The starting design is an 84-residue minibinder that sits on its target, a DUF4031 domain-containing protein, using one helix, part of a β-sheet and nearby loops.

Target sequence: MTVYVDDMRMPARVGRFNARWSHLLADTDEELHAFADQLGLRRSWHQKPGTAISHYDVTDTKRELAIRLGAVPINYMGEQSRALIRRKRAELAGHSTAEPRGQGGRR

Starting binder: NNEFSNTFLKAQVFYLKKTNQYKIIVRVFRNEGGKDKLIWELTTILDADDKEELEAYLYFLDLLPKRFKKSVKKLKKTLRKLFQ

Predicted complex (target, then binder):
Amino acid sequence: MTVYVDDMRMPARVGRFNARWSHLLADTDEELHAFADQLGLRRSWHQKPGTAISHYDVTDTKRELAIRLGAVPINYMGEQSRALIRRKRAELAGHSTAEPRGQGGRR
Amino acid sequence: NNEFSNTFLKAQVFYLKKTNQYKIIVRVFRNEGGKDKLIWELTTILDADDKEELEAYLYFLDLLPKRFKKSVKKLKKTLRKLFQ
């Protein structure tokens, strides 16, 4: 069971403050949601459900907390990140029937 | 509530002939008071003959904010042509 957090850290404005945003990903959506709950993230913030890039957006503060709680830091677009995506794509291609997934109609 | 208001993405692709690689530079700018300020940059180097790594890279482009969707689509189209 493994959860990952990347280092995109793209600057964005949140109200009057600047923040930096990265991604929280996992081997499965179930693991992702359980970990996101520990971070205090809302389920409605989940992006791209049921896809290889299923994730939550996290600020630097939540990213640092995630690492302390055991998430594996990965480089955005680095080798480990690409290997994760390849593995998840392969798993999704192996699911040939309609299985229930947390699809919320998001992009 | 667009966290990326007044921002835009530009990408450049260079061919590195000595190593048969493509260098991809993605930059995000914010227009502040009529001036474009670079706020984010990522450089990635891909072997020109490694289509599997290209596909993974293209998936990671979809993690970029959706405000940049048109620019990302253009970059993906360019890269797919180059790796044909």

The binder's helix lays Glu53, Ala56, Tyr59 and Phe60 along a target helix bearing Arg82, Ile85, Arg86 and Arg89, while binder Leu63 rests among target His23, Ile53, His55 and Tyr76. From the binder's sheet, Val28, Ile39, Trp40 and Leu42 cover a mostly nonpolar patch made of target Met8, Met10, Pro11, Tyr76 and Met77. Near the binder's N-terminus, Glu3 and Phe4 lie beside target Ala12 and Arg13.

All structures here are predicted, and every effect on binding is a computed assessment of those models, with nothing measured. Each mutant is made from and compared with the parent sequence, meaning the best design up to that point.

## Mutant 1: E3I

E3I is predicted to be harmless, though it brings no gain and is not kept. Binder Glu3, in the N-terminal loop, lies against target Arg13 and shares a main-chain hydrogen bond with it. Isoleucine gives up both interactions and touches target Ala12 instead. Either the new nonpolar contact makes up the difference, or this end of the chain contributes little.

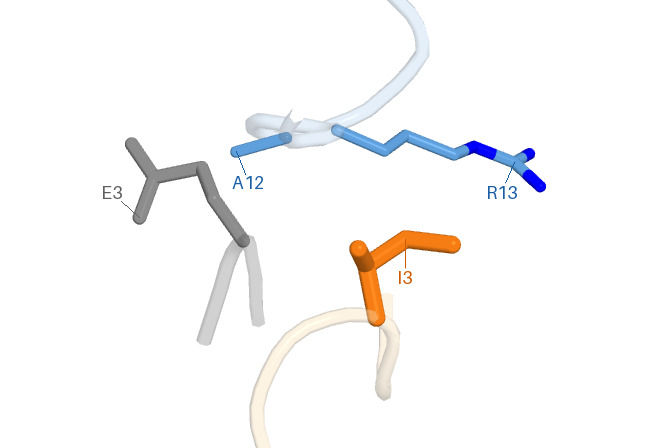
E3I near target Ala12 and Arg13, with the old binder overlaid on the new pose, the old side chain in gray, the new one in orange and target residues in blue. The close-ups each come from a single predicted structure, whose polar contacts are dashed; the text counts only contacts that most of the models share.

## Mutant 2: L61M

The prediction for L61M is neutral, so the parent sequence stays. Leu61 in the binder's helix leans on target Met77, and methionine does the same. The two side chains are hydrophobic and similar in volume, which probably makes them interchangeable for this contact.

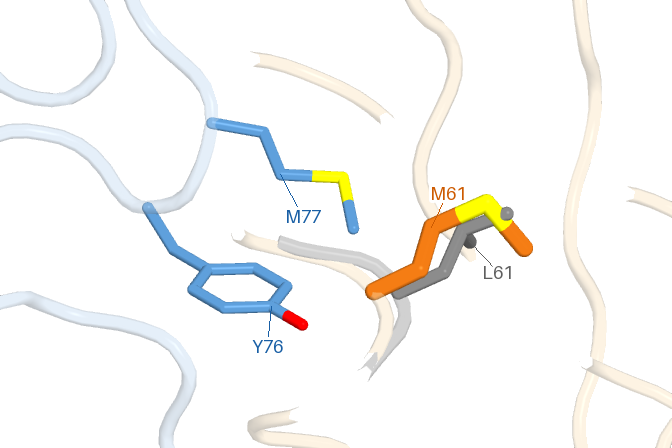
L61M beside target Tyr76 and Met77.

## Mutant 3: I39K

I39K is predicted to be harmful. Ile39, on the binder's third strand, packs against target Pro11, whereas lysine only grazes it. Binder Glu3 also loses its main-chain hydrogen bond to target Arg13, and binder Phe4 comes off target Met10. A proline ring offers nothing to a positive charge, so a compact hydrophobic neighbor likely suits it better.

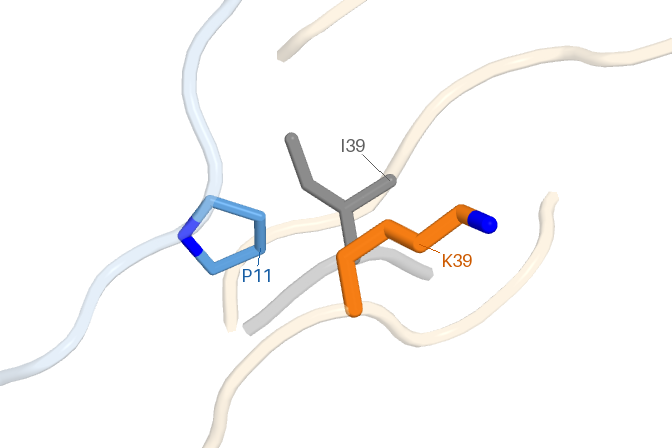
I39K next to target Pro11.

## Mutant 4: L63F

L63F comes out as harmful in the prediction. Leu63, at the end of the binder's helix, nestles among target His23, Ile53, His55 and Tyr76, and its backbone hydrogen-bonds to His23. Phenylalanine keeps those neighbors and reaches target Leu25, but the hydrogen bond disappears. Nearby, binder Leu64 picks up target Met8 while binder Leu61 leaves target Met77, suggesting that the helix shifts to make room for the ring.

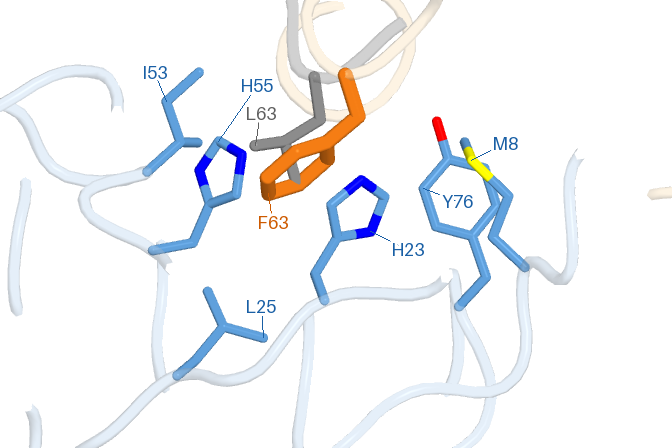
L63F among target Met8, His23, Leu25, Ile53, His55 and Tyr76.

## Mutant 5: L63Y

With L63Y, the predicted effect is harmful. Tyrosine touches the same target residues as leucine but lacks the backbone hydrogen bond to target His23. Farther off, target Arg13 loses its packing with binder Glu3 and is no longer near the like charge of binder Arg30. As with phenylalanine, a rigid ring may keep the backbone from seating properly.

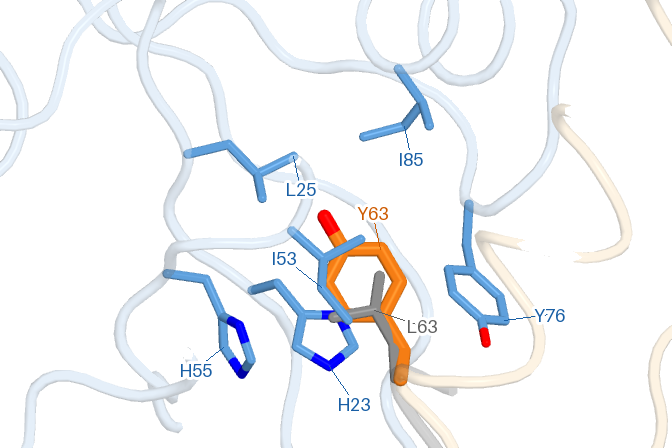
L63Y with target His23, Leu25, Ile53, His55, Tyr76 and Ile85.

## Mutant 6: L63K

L63K is predicted to be very harmful. The complex cannot be modelled reliably, so there are no new contacts to set against those of leucine. A plausible cause is the cost of stripping water from a charged amine to place it between target Ile53, Tyr76 and the neighboring histidines.

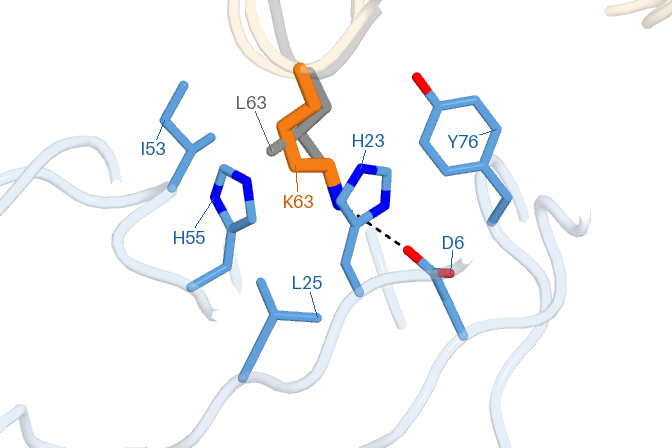
L63K with target Asp6, His23, Leu25, Ile53, His55 and Tyr76.

## Mutant 7: Y59D

Y59D is predicted to be very helpful, and this mutant becomes the parent sequence. Tyr59 in the binder's helix spreads over target Ala52, Ile53, Ile85 and Arg89, and hydrogen-bonds to the arginine. Aspartate still touches both isoleucines and forms a salt bridge with Arg89. In addition, binder Glu3 now meets target Trp21, and binder Leu64 meets target Tyr76. A carboxylate is a natural partner for this arginine-rich helix, although the gain could also come from removing a tyrosine that fits awkwardly.

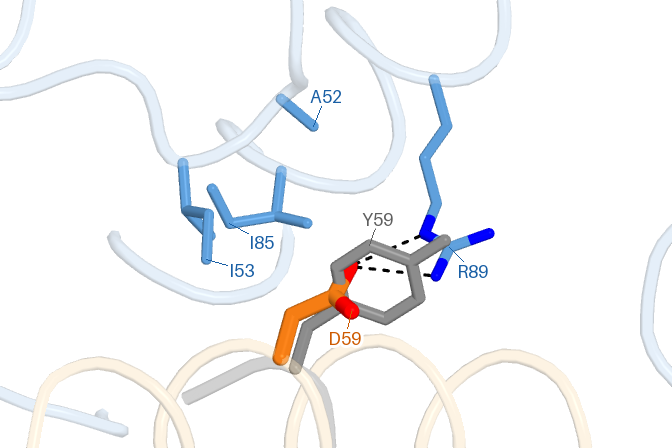
Y59D alongside target Ala52, Ile53, Ile85 and Arg89.

## Mutant 8: E53D

E53D has a helpful predicted effect and joins Y59D in the parent sequence. At this position in the binder's helix, either acid lies against target Arg82 and forms salt bridges with Arg82 and Arg86. The only other difference is that binder Glu3 slips off target Trp21, so the contacts do not explain the gain. Perhaps the shorter aspartate gives up less freedom of movement when it pairs with the arginines.

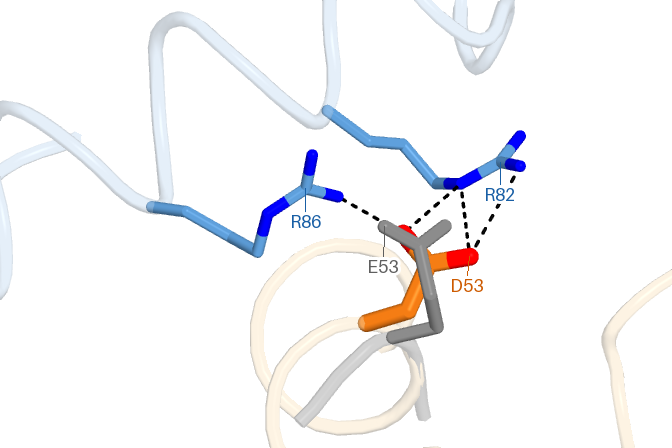
E53D facing target Arg82 and Arg86.

## Mutant 9: D59M

D59M is expected to be harmless, and the parent sequence keeps Asp59. Methionine trades the salt bridge to target Arg89 for broader packing over target Ala52, Ile53, Ile85 and Arg89. Binder Glu55 likewise goes from a salt bridge with that arginine to simple contact. A negative charge at position 59 therefore looks optional, with nonpolar packing apparently able to stand in for it.

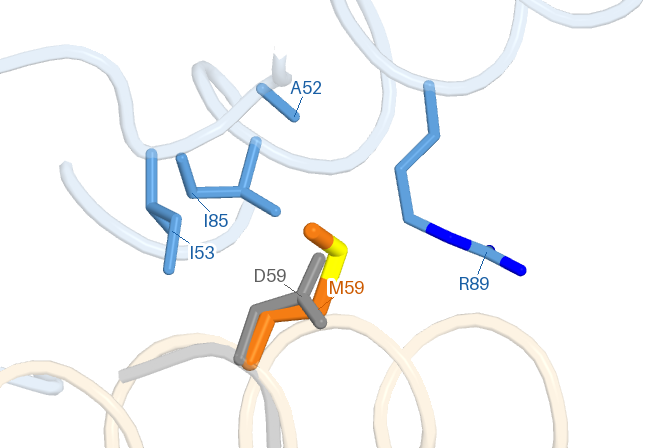
D59M near target Ala52, Ile53, Ile85 and Arg89.

## Mutant 10: F60Q

The replacement F60Q is predicted to be harmful. From the binder's helix, Phe60 contacts target Tyr76, Met77, Ser81, Arg82 and Ile85. Glutamine preserves the hydrogen bond from the binder backbone to Tyr76 and adds others to Ser81 and the Tyr76 main chain, but no longer packs against Tyr76. The backbone of binder Asp62 gains a hydrogen bond to target Lys48, while binder Asp59 leaves target Ile53. The new polar bonds probably fail to repay the loss of buried hydrophobic surface.

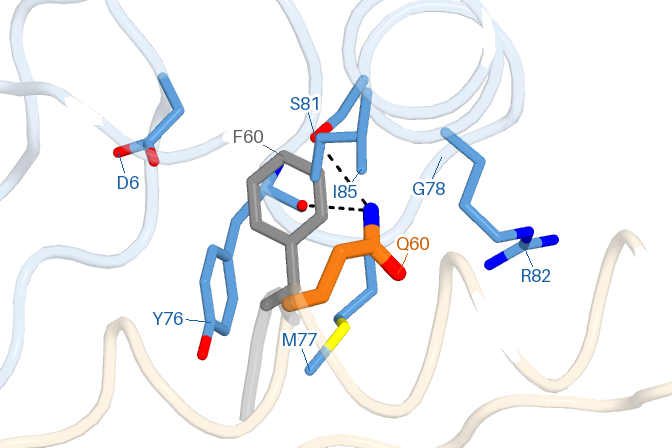
F60Q with nearby target residues, including Tyr76, Met77, Ser81, Arg82 and Ile85.

## Mutant 11: W40Y

For W40Y, the computed effect is harmful. Trp40, on the binder's third strand, spans target Met8, Met10, Pro11 and Tyr76 and hydrogen-bonds to the Met8 backbone. Tyrosine retains that bond and both methionines but misses Pro11 and Tyr76. Binder Phe4 picks up Pro11, while binder Glu3 detaches from target Arg13 and Val14. Since the bond to Met8 survives, the breadth of the indole ring seems to be what matters.

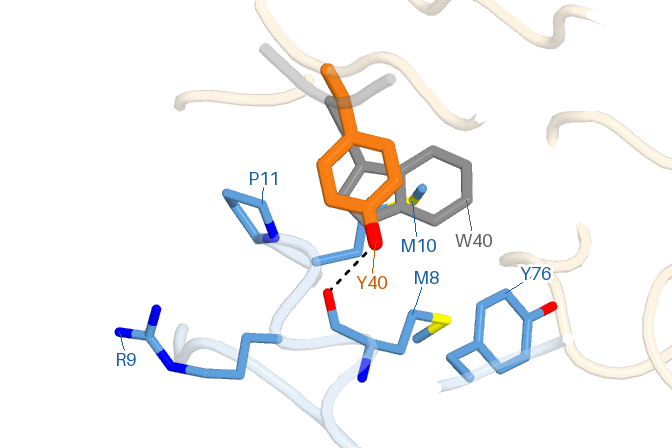
W40Y beside target Met8, Arg9, Met10, Pro11 and Tyr76.

## Mutant 12: V28F

V28F is predicted to be harmful. Val28, on the binder's second strand, touches target Met10, and the much larger phenylalanine finds no further partner. Meanwhile binder Phe4 loses Met10, and binder Glu3 loses both its main-chain bond to target Arg13 and its contact with target Val14. The extra bulk may crowd the binder's own N-terminal loop out of place.

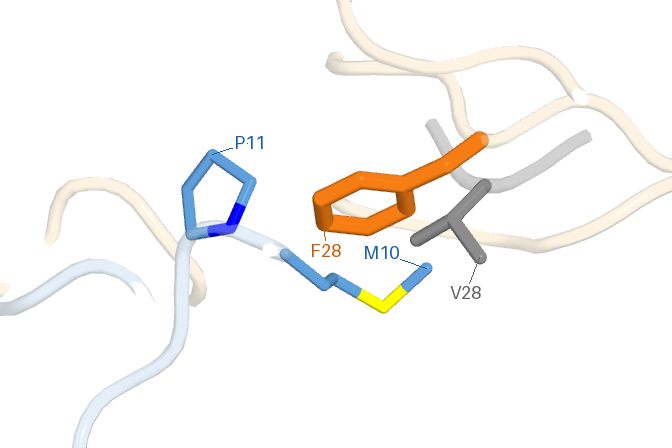
V28F next to target Met10 and Pro11.

## Mutant 13: F4D

F4D makes no appreciable difference to the prediction and is not carried forward. Binder Phe4 rests on target Met10 and Ala12. Aspartate keeps only Ala12 but hydrogen-bonds to the backbone of target Arg13, while binder Glu3 loses its own bond there. As with E3I, this loop seems able to exchange one modest interaction for another.

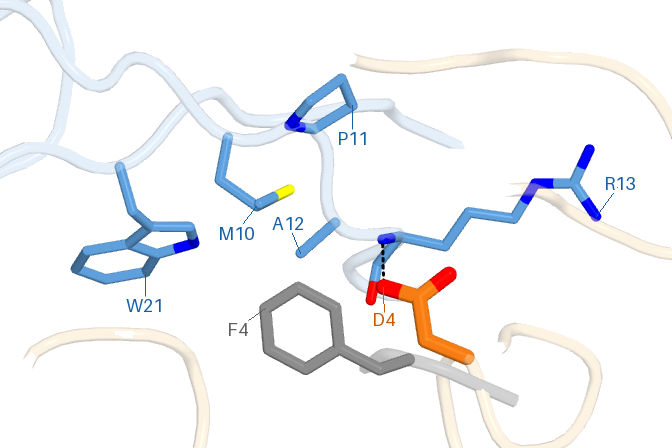
F4D with target Met10, Pro11, Ala12, Arg13 and Trp21.

## Mutant 14: L42W

L42W is expected to be harmful. Leu42, on the binder's third strand, sits against target Tyr76 and Met77. Tryptophan keeps both, extends to target Asp7 and hydrogen-bonds to the Tyr76 backbone, but binder Phe60 loses contact with target Arg82. The large ring may disturb the neighboring binder helix by more than its own added contacts are worth.

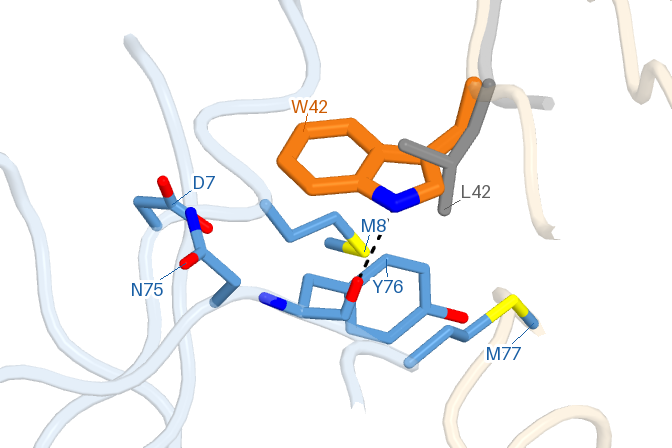
L42W among target Asp7, Met8, Asn75, Tyr76 and Met77.

## Mutant 15: A56V

A56V is predicted to be harmless, leaving the parent sequence unchanged. Ala56 in the binder's helix faces target Arg82 and Ile85, and valine reaches target Arg86 as well. Binder Glu52 gains a salt bridge to Arg86, and binder Asp59 gains packing with target Arg89. Against that, binder Leu46 and Asp53 stop packing against Arg82, and binder Leu61 leaves target Met77. The gains and losses appear to cancel.

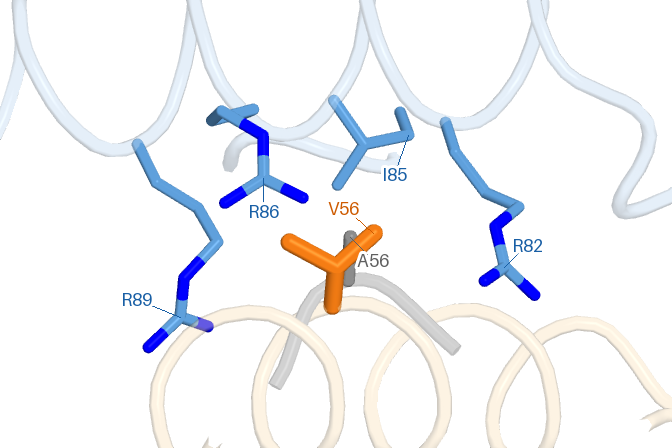
A56V facing target Arg82, Ile85, Arg86 and Arg89.

## Mutant 16: L63H

For L63H, the predicted effect is very harmful. Histidine keeps leucine's target neighbors and hydrogen-bonds to the main chain of target Ile53. However, the bond from the binder backbone to target His23 is gone, as with the other rings, and binder Leu64 comes off target Tyr76. Histidine may combine an unsuitable flat shape with too much polarity for this pocket.

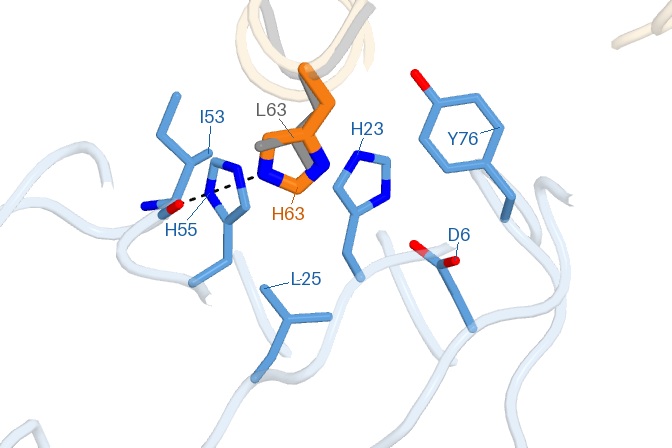
L63H among target Asp6, His23, Leu25, Ile53, His55 and Tyr76.

## Mutant 17: F60L

F60L is predicted to be helpful and enters the parent sequence. Leucine holds the backbone hydrogen bond to target Tyr76 and the packing with target Met77, Ser81, Arg82 and Ile85. Binder Glu55 and Asp59 settle against target Arg89, Asp59 leaves target Ile53, and binder Leu64 moves from target Tyr76 to Met8. Leucine gives up the ring's packing with Tyr76 just as glutamine does, so that loss alone is unlikely to explain F60Q. The site seems to prefer a hydrophobic side chain somewhat smaller than phenylalanine.

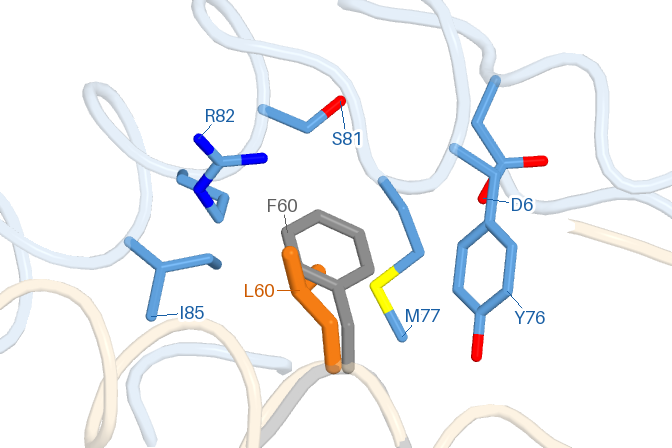
F60L with target Asp6, Tyr76, Met77, Ser81, Arg82 and Ile85.

## Mutant 18: D59W

D59W comes out as harmless in the prediction, and Asp59 stays. Tryptophan loses the salt bridge to target Arg89, maintains packing with Ile85 and Arg89, and adds target Thr51 and Ile53. Methionine and tryptophan each match aspartate in their respective backgrounds, so neither charge nor small size alone accounts for the large gain from Y59D. The contacts leave it unclear why tyrosine fares worse.

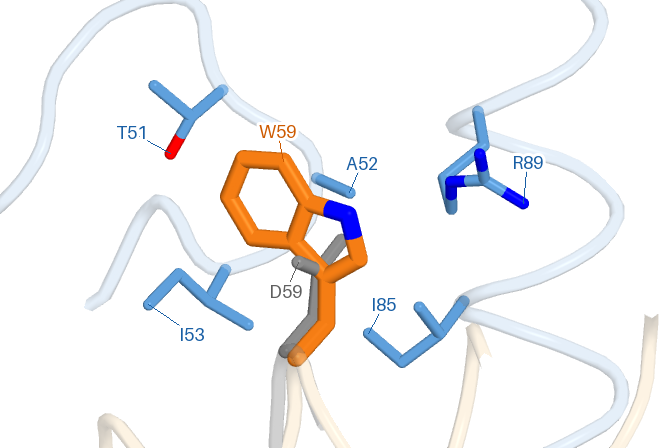
D59W alongside target Thr51, Ala52, Ile53, Ile85 and Arg89.

## What the target wants from a binder

The best design overall is E53D+Y59D+F60L. It is predicted to be far better than the start, and its interface is modelled with confidence.

Final binder: NNEFSNTFLKAQVFYLKKTNQYKIIVRVFRNEGGKDKLIWELTTILDADDKEDLEAYLDLLDLLPKRFKKSVKKLKKTLRKLFQ

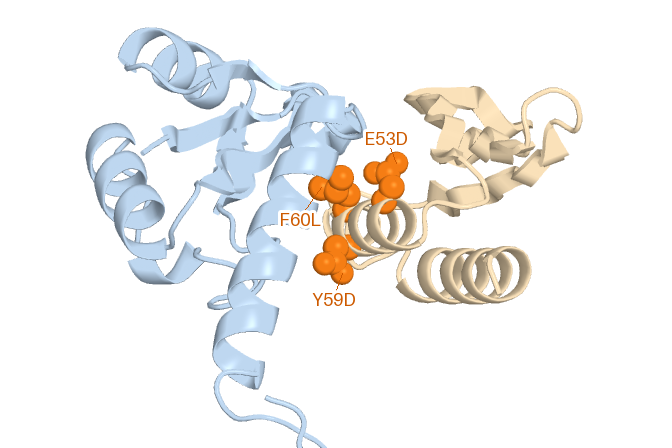
The whole final complex, with the target in pale blue, the binder in pale orange and side chains that differ from the start as orange spheres.

The predictions favor a closely fitted hydrophobic center. On the binder's helix, that means Leu63 in the pocket by target His23, with its backbone hydrogen bond intact, and Leu60 between target Met77 and Ile85. On the binder's sheet, it means the broad ring of Trp40, supported by the aliphatic Val28, Ile39 and Leu42, over the target patch around Met10, Pro11 and Tyr76.

Along the target's basic helix, they favor a short acid at binder position 53 to pair with target Arg82 and Arg86. Binder position 59 does well with aspartate in place of tyrosine, and also accepts methionine or tryptophan. Binder positions 3, 4, 56 and 61 each tolerate the one replacement tried.

The binder changes to avoid, by these predictions, are rings or lysine at 63, large aromatics at 28 and 42, a smaller ring at 40, lysine at 39 and glutamine at 60. Across this center, a nonpolar side chain of suitable size and shape appears to count for more than an extra contact or hydrogen bond.